Biochemist: A methionine on the target lies against a phenylalanine of the binder. The target is the bacterial D-glycero-beta-D-manno-heptose-7-phosphate kinase, and the binder is a three-helix miniprotein.

Target: MRLSSKSYFGLGFKNINCIENLLELLSANGFLVQVILRGNDKNMNSCPIERPKIHPDLELMAQKKLLVIGDLVLDQYIWGDVNRISPEAPVPVVEVQKETFRLGGAANVACNIASLSGQVEVVGLVGADENGEKLISLLQEQSVTTSAVRVDNNRPTSTKTRIIAGNQQIVRIDKESTQYSVQPLHSQLLSVILEKVDTVDAVIFADYDKGVVNSELIRAVTSKTKLNRIPVTVDPKVENFWSYEGVTSITPNQKEASIAVGIRILDQKTLLKVGQKILERLDLAHLLITRGEHGMSLFEKTSEGQLKVQHIETKAQDVFDVTGAGDTVIAVFTMALSAGLTPFQAAQMANMAGGIVVTEVGCVAVDRKKLNRFWEQ

Starting binder: MSERQFDFLVYVLANIVRRFARRLEEIRDDEEAIERAAERLQRFIERQAERHGVKLEELLEGIREMLRS

This is the structural model for those sequences.
């Protein structure tokens, strides 16, 4: 029995009728009705526009399985009001109204892949605590495989708690450890990772310097991935920048690249010098430097050993500082590489996706205010 | 824009629409909230068409076609 058009959502998102009914509901707001009816009602014999089927590369991307290895972070938000100052100290009293969560670090990279219908498993550490259980639950809600996430009884789950009142961050509370895991967990983690590497089409290291990614792990994984000829990419951390020898590519931003080389990028000449040094010193197949509103710069070597640099411009007119854009970039870049796209094609896709908040609707716990704020942009 | 770039834009937006639809199931009894969300989704897609210099009709048809599969 067909319900009214406004109640079709009860059929679930995998039901093609449910998705078509969503588009029909959008059409009921006036704009989409004309577009839909134009194609169906006016002219079956001379449809003015035929769309090619989706490019085979994109279908292939959805079939590829990625392994994300790195530091799992839970971002917690405590929303409240400040109406008075404490009688005990010159600090505000925050009256809590609600609590929300986001995935961060390696968890957000994995969520970006899943949000684009990619197959993804994440490997990392959580503490034996409620935040660890919450982080795993949020990943599973996003269809991220978590069976290789390990509990480390010697650390808390990495959590960044932001207390927000009056649309301002009052304080941030960090609960984390940067120590590497100890035996036997260290060896168990390495063994699981190396087993998983045989079953995936690409590996991402998401390094936030929280005790998971180190040079030993990178060397062990890259030795195996070179035999399997699958790409390995790194979202780098300045503290470990030179530990990524032999990976396929890394995706530093301009500041990270400048700090690591000790050369401030101010113009094309310094950009080329920094990019060349990184590409050579880490023996990378290619390097993708993100440059915010200036887009991206892709560095490769020609067959003759010369530096080839291609610039990709950002097309956004209203450039906002989008939290997590770098996580989207490495996710899409690696998905595209895993499907056999060229580094330049992969970078173009990453640049387009980085300007779109692909995870905001899908990864954040539902809050009507967040949905409204997201769409107002 | 190349055909590959256009198809990827469609791919990204179709995935956003699928996830948006799943979240709307959580509020399926609130018809006013669903209508407001639908209006915002339409504005978002319109902005993407403008940002990337593509015709809205082509973008919507691409999204619809991809969601059908």
């Amino acid at each position: 029995m067909r319900l009214s058009s406004k109640s079709y959502f009860g059929l679930g998102f995998k039901n093609i009728n449910c998705i078509e009914n969503l588009l029909e509901l959008l059409s009921a707001n006036g704009f989409l009705v004309q577009v839909i009816l134009r194609g169906n009602d006016k002219n079956m014999n001379s449809c003015p526009i035929e769309r090619p089927k989706i490019h085979p590369d994109l279908e292939l991307m959805a079939q590829k399985k990625l392994l994300v290895i790195g530091d799992l972070v839970l971002d917690q938000y405590i929303w409240g009001d400040v109406n008075r100052i404490s009688p005990e100290a010159p600090v505000p009293v925050v009256e809590v109204q609600k609590e929300t969560f986001r995935l961060g670090g390696a968890a957000n990279v994995a969520c970006n892949i899943a949000s684009l219908s990619g197959q993804v498993e994440v490997v990392g550490l959580v503490g034996a605590d409620e935040n660890g259980e919450k982080l795993i639950s949020l990943l599973q809600e996003q269809s991220v495989t978590t069976s290789a996430v390990r509990v480390d009884n010697n650390r808390p789950t990495s959590t960044k708690t932001r207390i927000i009142a009056g649309n301002q961050q009052i304080v941030r509370i960090d609960k984390e450890s940067t120590q590497y895991s100890v035996q036997p967990l260290h060896s168990q983690l390495l063994s699981v990772i190396l087993e998983k590497v045989d079953t995936v089409d690409a590996v991402i290291f998401a390094d936030y310097d929280k005790g998971v990614v180190n040079s030993e792990l990178i060397r062990a994984v890259t030795s195996k991935t070179k035999l399997n000829r699958i790409p390995v990419t790194v979202d780098p951390k300045v503290e470990n920048f030179w530990s990524y020898e032999g990976v396929t590519s890394i995706t530093p931003n301009q500041k990270e690249a400048s700090i690591a080389v000790g050369i401030r990028i101010l113009d094309q000449k310094t950009l080329l010098k920094v990019g060349q040094k990184i590409l050579e010193r880490l023996d990378l197949a290619h390097l993708l430097i993100t440059r915010g509103e200036h887009g991206m710069s892709l560095f490769e070597k020609t067959s003759e050993g010369q530096l080839k640099v291609q610039h990709i411009e950002t097309k956004a007119q209203d450039v906002f500082d989008v939290t997590g854009a770098g996580d989207t970039v490495i996710a899409v870049f690696t998905m595209a590489l895993s499907a056999g796209l060229t580094p330049f094609q992969a970078a173009q896709m990453a640049n387009m996706a980085g300007g779109i908040v692909v995870t905001e609707v899908g990864c954040v716990a539902v809050d009507r205010k967040k949905l409204n704020r997201f769409w107002e942009q | 824009m190349s055909e590959r770039q256009f198809d990827f834009l469609v791919y990204v937006l179709a995935n956003i629409v699928r996830r948006f639809a799943r979240r709307l199931e959580e509020i399926r009894d609130d018809e006013e909230a669903i209508e407001r969300a639908a209006e915002r989704l339409q504005r978002f897609i319109e902005r993407q068409a403008e940002r990337h210099g593509v015709k809205l009709e082509e973008l919507l048809e691409g999204i619809r076609e991809m969601l059908r599969s």

Structural biologist: That is the target's Met352, beside Phe8 on the binder's first helix. Every structure and effect we discuss is a model's prediction, plausible but unverified by measurement.

Biochemist: How does L41D+E46F+R64Y affect the favourability of binding? The binder's Leu41 rests on the target's Trp375, while Glu46 and Arg64 have no stable partners.

Structural biologist: It is predicted to fall sharply, and the variant cannot be placed reliably. Putting a charge where leucine meets an aromatic ring is a plausible cause, though the new aromatics may contribute.

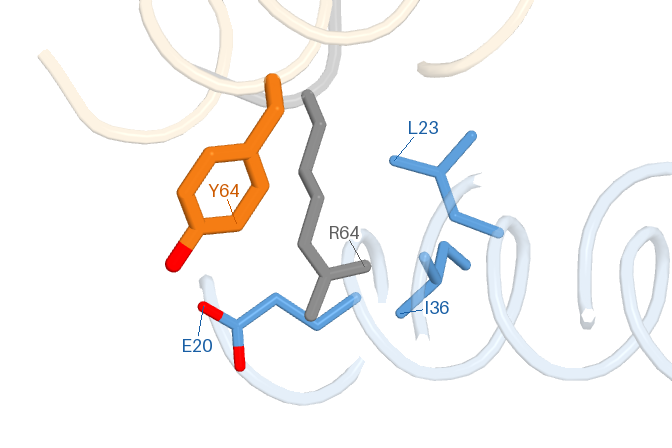
R64Y, laid onto the earlier design's pose near the target's Glu20, Leu23 and Ile36, with the old side chain gray, the new orange and target residues blue. Only one of the repeated predictions is pictured each time, with dashes for its possible hydrogen bonds; the discussion ignores those that don't recur across predictions.

Biochemist: What is the impact of E35V+E46D on binding strength? Neither binder glutamate has a lasting contact.

Structural biologist: Predicted strength is about the same. The pose shifts and the new valine meets the target's Leu3, without evident benefit. We keep the starting design.

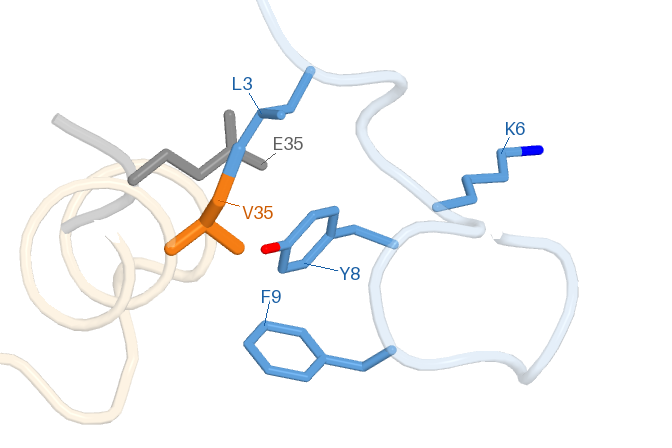
E35V with the target's Leu3, Lys6, Tyr8 and Phe9.

Biochemist: How does Q5K+Y11R+F20T fare against the running best? The binder's Gln5 grazes the target's Gln348 and Met352. Its Tyr11 lies on the target's Leu58 and Leu116, hydrogen-bonding to the latter's backbone, and its Phe20 meets the target's Val361 and Trp375.

Structural biologist: Far worse in the prediction, with no trustworthy placement. Replacing aromatics with charged or small polar side chains probably strips away hydrophobic packing, but no single substitution can be blamed.

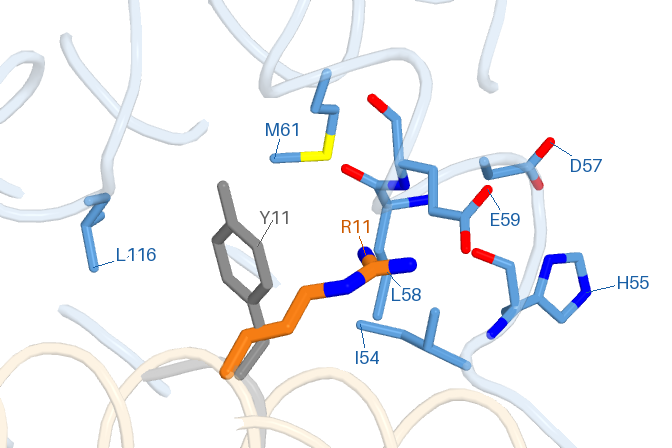
Y11R, laid onto the earlier design's pose near the target's His55, Leu58 and Leu116.

Biochemist: Consider R23Q+E35N+R40Q. The binder's Arg23 brushes the target's Gln142 and Val361 through Val364, its Glu35 is free, and its Arg40 touches the target's Trp375 and hydrogen-bonds to Asn372. Is binding raised, lowered or preserved?

Structural biologist: Preserved, as modelled. Gln23 reaches the target's Val366, and Gln40 keeps Trp375 but loses Asn372, suggesting that hydrogen bond is dispensable. The running best stays.

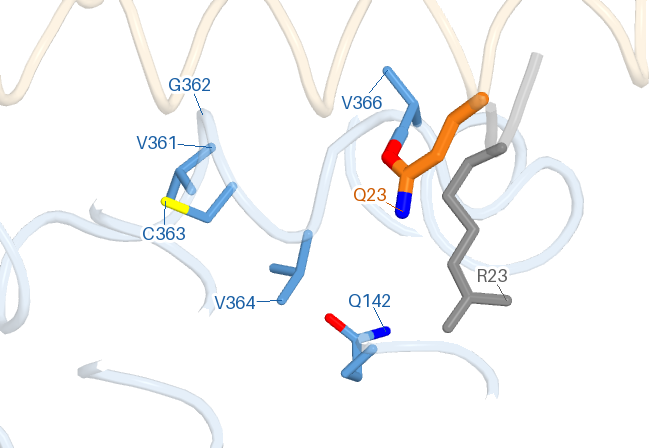
R23Q with the target's Gln142, Val361, Val364 and Val366.

Biochemist: Does E46R+L67M weaken the hold? Neither binder position consistently touches the target.

Structural biologist: No, the predicted hold is about equal. Met67 finds the target's Ile19. In a shifted pose, the binder's Arg51 pairs with the target's Asp318, and its His52 gains the target's Met352 while Phe8 loses it. These changes may cancel, and neither substitution is kept.

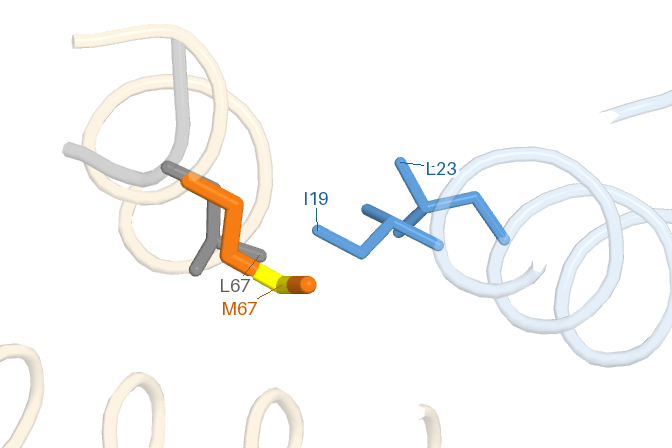
L67M with the target's Ile19 and Leu23.

Biochemist: How does favourability respond to R4Y+E58N? The binder's Arg4 lies against the target's His55 and Met349 and forms a salt bridge with Asp57. The binder's Glu58 has no partner.

Structural biologist: The computed favourability hardly moves. The pose shifts, with Tyr4 keeping the target's His55 and Met349 and adding Leu341, while Asn58 meets the target's Ile49. Extra packing may offset the lost salt bridge. We still have the starting design.

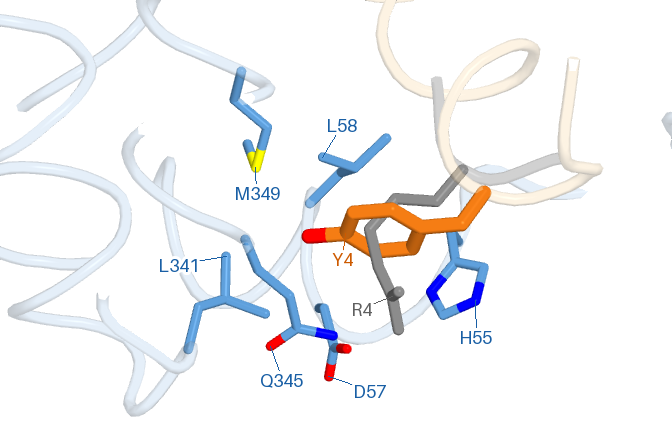
R4Y with the target's His55, Asp57, Leu341 and Met349.

Biochemist: What does D7V+E46L do to binding strength? The binder's Asp7 touches the target's His55 and hydrogen-bonds to its backbone, and Glu46 remains unengaged.

Structural biologist: Predicted strength decreases. Val7 meets the target's Leu58 instead, Leu46 finds nothing, and the binder's Met66 leaves the target's Ile54 as the pose moves. Valine's side chain cannot hydrogen-bond, which may explain the loss, though it is not tested alone.

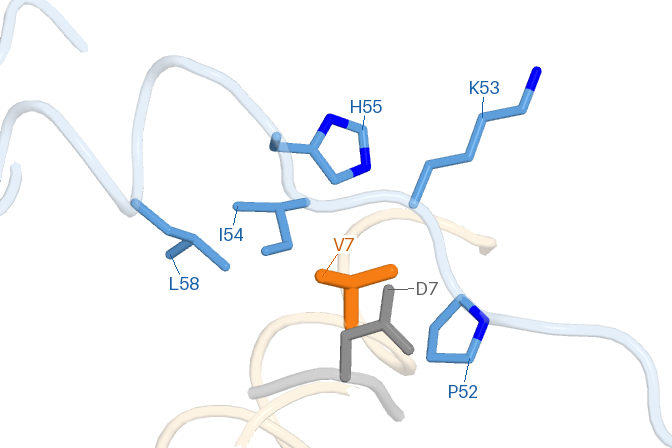
D7V with the target's Ile54, His55 and Leu58.

Biochemist: How does N15Q+E57D compare with the running best? The binder's Asn15 touches the target's Leu116 and hydrogen-bonds to Ser117, while its Glu57 makes no regular contact.

Structural biologist: It is predicted to fare worse. Gln15 keeps the same partners, and the binder's Asp57 has none. The pose shifts and Phe8 loses the target's Met352, but that is tolerated with E46R+L67M, so the contacts leave this unexplained.

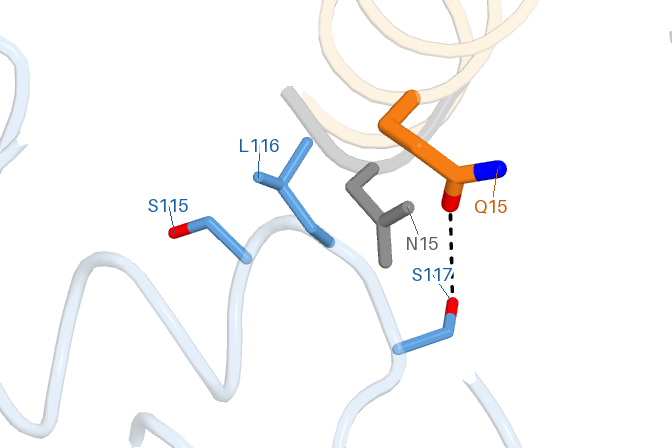
N15Q with the target's Ser115, Leu116 and Ser117.

Biochemist: Take E25Q+R68V, at binder positions with no persistent contacts. Does it raise, lower or preserve binding?

Structural biologist: The prediction is that it preserves it. The pose moves, but neither new residue engages the target, so these charges seem to matter little. The running best is unchanged.

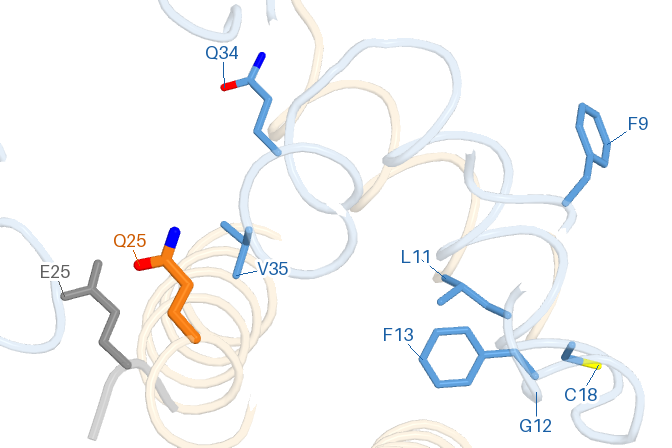
E25Q with the target's Phe9, Phe13 and Cys18.

Biochemist: Does Q5E+H52Y+R68M reduce the hold? The binder's Gln5 skims the target's Gln348 and Met352, its His52 only just reaches Met352, and its Arg68 is unpartnered.

Structural biologist: No, the predicted hold becomes firmer, and this is the new running best. Tyr52 lies against the target's Lys315, Met352 and Ile356, while Glu5 stays marginal and Met68 has no stable contact. In the shifted pose, the binder's Arg51 touches the target's Lys315 and pairs with Asp318. The larger ring covering nonpolar surface is the likeliest reason, but the three substitutions share the credit.

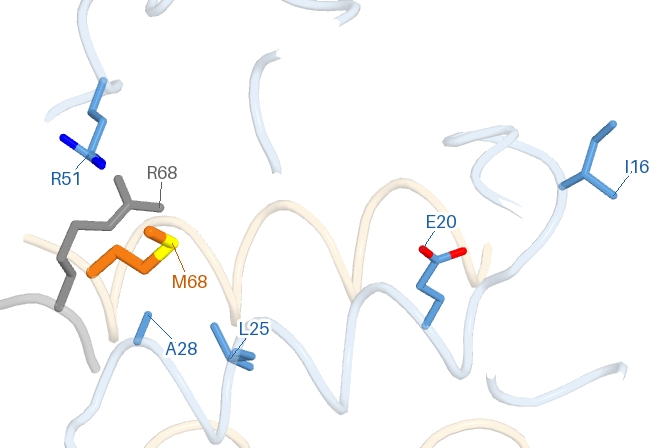
R68M with the target's Ile16, Glu20, Leu25 and Ala28.

Biochemist: On that background, how does Q48I+L56Y affect favourability? The binder's Gln48 lightly touches the target's Ile356, and its Leu56 has no settled partner.

Structural biologist: It is predicted to go up, so both are carried forward. Ile48 nestles against the target's Ile356 and Thr359, and Tyr56 hydrogen-bonds to the backbone of the target's Leu26. As the pose adjusts, the binder's Arg47 reaches the target's Thr359, and its Arg51 hydrogen-bonds to Thr359 and the Gly355 backbone. Isoleucine probably suits that greasy patch better than an amide, and tyrosine offers a hydroxyl that leucine lacks. Either could drive the gain.

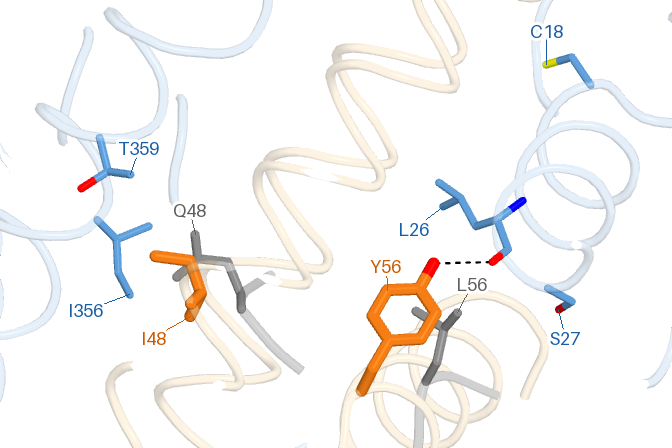
Q48I+L56Y with the target's Leu26, Ile356 and Thr359.

Biochemist: What is the impact of L24Y+R64F? The binder's Leu24 now rests on the target's Leu22. Its Arg64 lies along the target's Leu23, forms a salt bridge with Glu24 and hydrogen-bonds to Ser27.

Structural biologist: Binding is expected to weaken, so neither is kept. The pose shifts and Tyr24 has no lasting contact. Phe64 touches the target's Leu23 and Ile36 but cannot replace arginine's polar bonds. Losses at either position could be responsible.

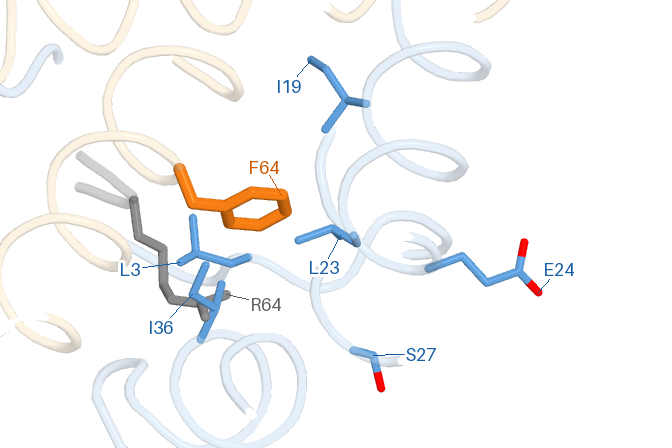
R64F with the target's Leu23, Glu24, Ser27 and Ile36.

Biochemist: How does K55E+R64F fare? The binder's Lys55 sits in a loop without a partner, and its Arg64 has the contacts just described.

Structural biologist: Worse than the running best, by prediction. The pose moves, and neither Glu55 nor Phe64 holds a contact. Both variants with Phe64 suffer, which suggests that arginine's polar bonds matter, although each carries another substitution.

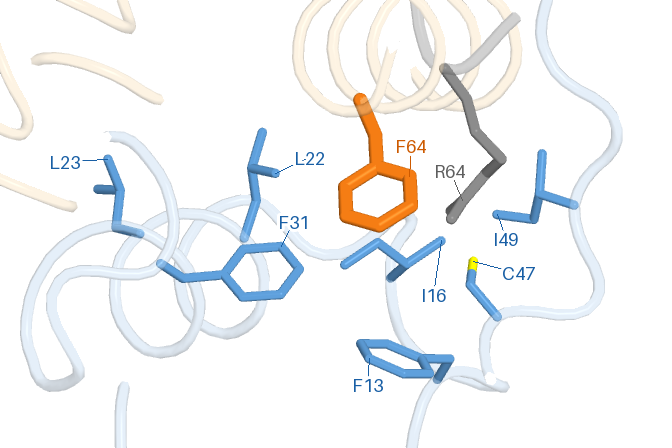
R64F with the target's Phe13, Leu22, Leu23 and Phe31.

Biochemist: Consider V17A+E61R. The binder's Val17 glances off the target's Leu22, and its Glu61 has no steady partner. Is binding raised, lowered or preserved?

Structural biologist: Lowered, in the model. Neither new residue engages. The pose shifts, separating the binder's Ile16 from the target's Glu360, Arg47 from Thr359, and Arg51 from Asp318. Valine may help support the helical bundle, but that is a guess.

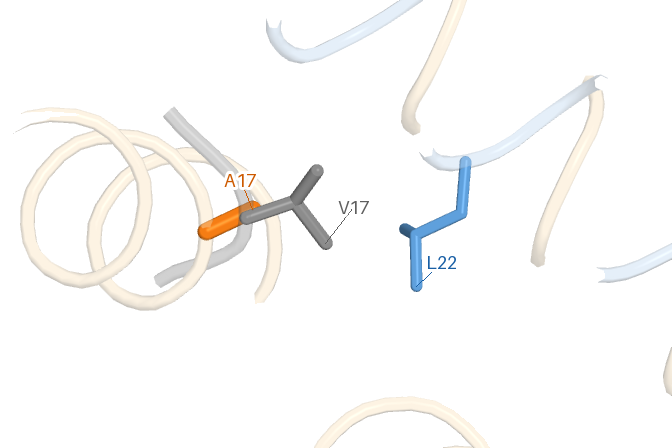
V17A with the target's Leu22.

Biochemist: Which design is best overall, and what does this target want?

Structural biologist: The best carries Q5E+Q48I+H52Y+L56Y+R68M. It has a confidently modelled interface and is predicted to bind far better than the start.

Final binder: MSEREFDFLVYVLANIVRRFARRLEEIRDDEEAIERAAERLQRFIERIAERYGVKYEELLEGIREMLMS

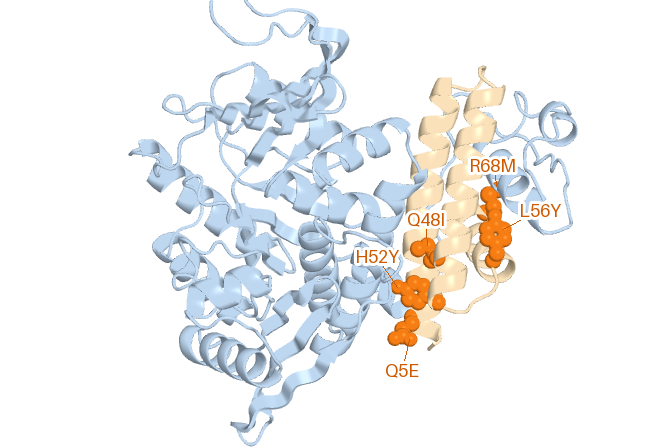
The final complex, with the target pale blue, the binder pale orange and side chains that differ from the start as orange spheres.

Structural biologist: The predictions favor a hydrophobic centre. On the binder's first helix, Phe8, Leu9, Tyr11 and Val12 cover the target's Leu58, Leu116, Met352 and Ile356. The second helix extends this with a branched nonpolar residue at 48 and an aromatic at 52.

Around that, they favor matched polar groups: the binder's Asn15 with the target's Ser117, Arg47 and Arg51 with the target's Asp318, Tyr56 with the target's Leu26 backbone, and Arg64 with the target's Glu24 and Ser27.

They disfavor variants that put charged or polar residues at binder positions 11, 20 and 41, valine at 7, glutamine at 15, alanine at 17 or phenylalanine at 64. Each of these comes with other substitutions, so its individual role is an inference.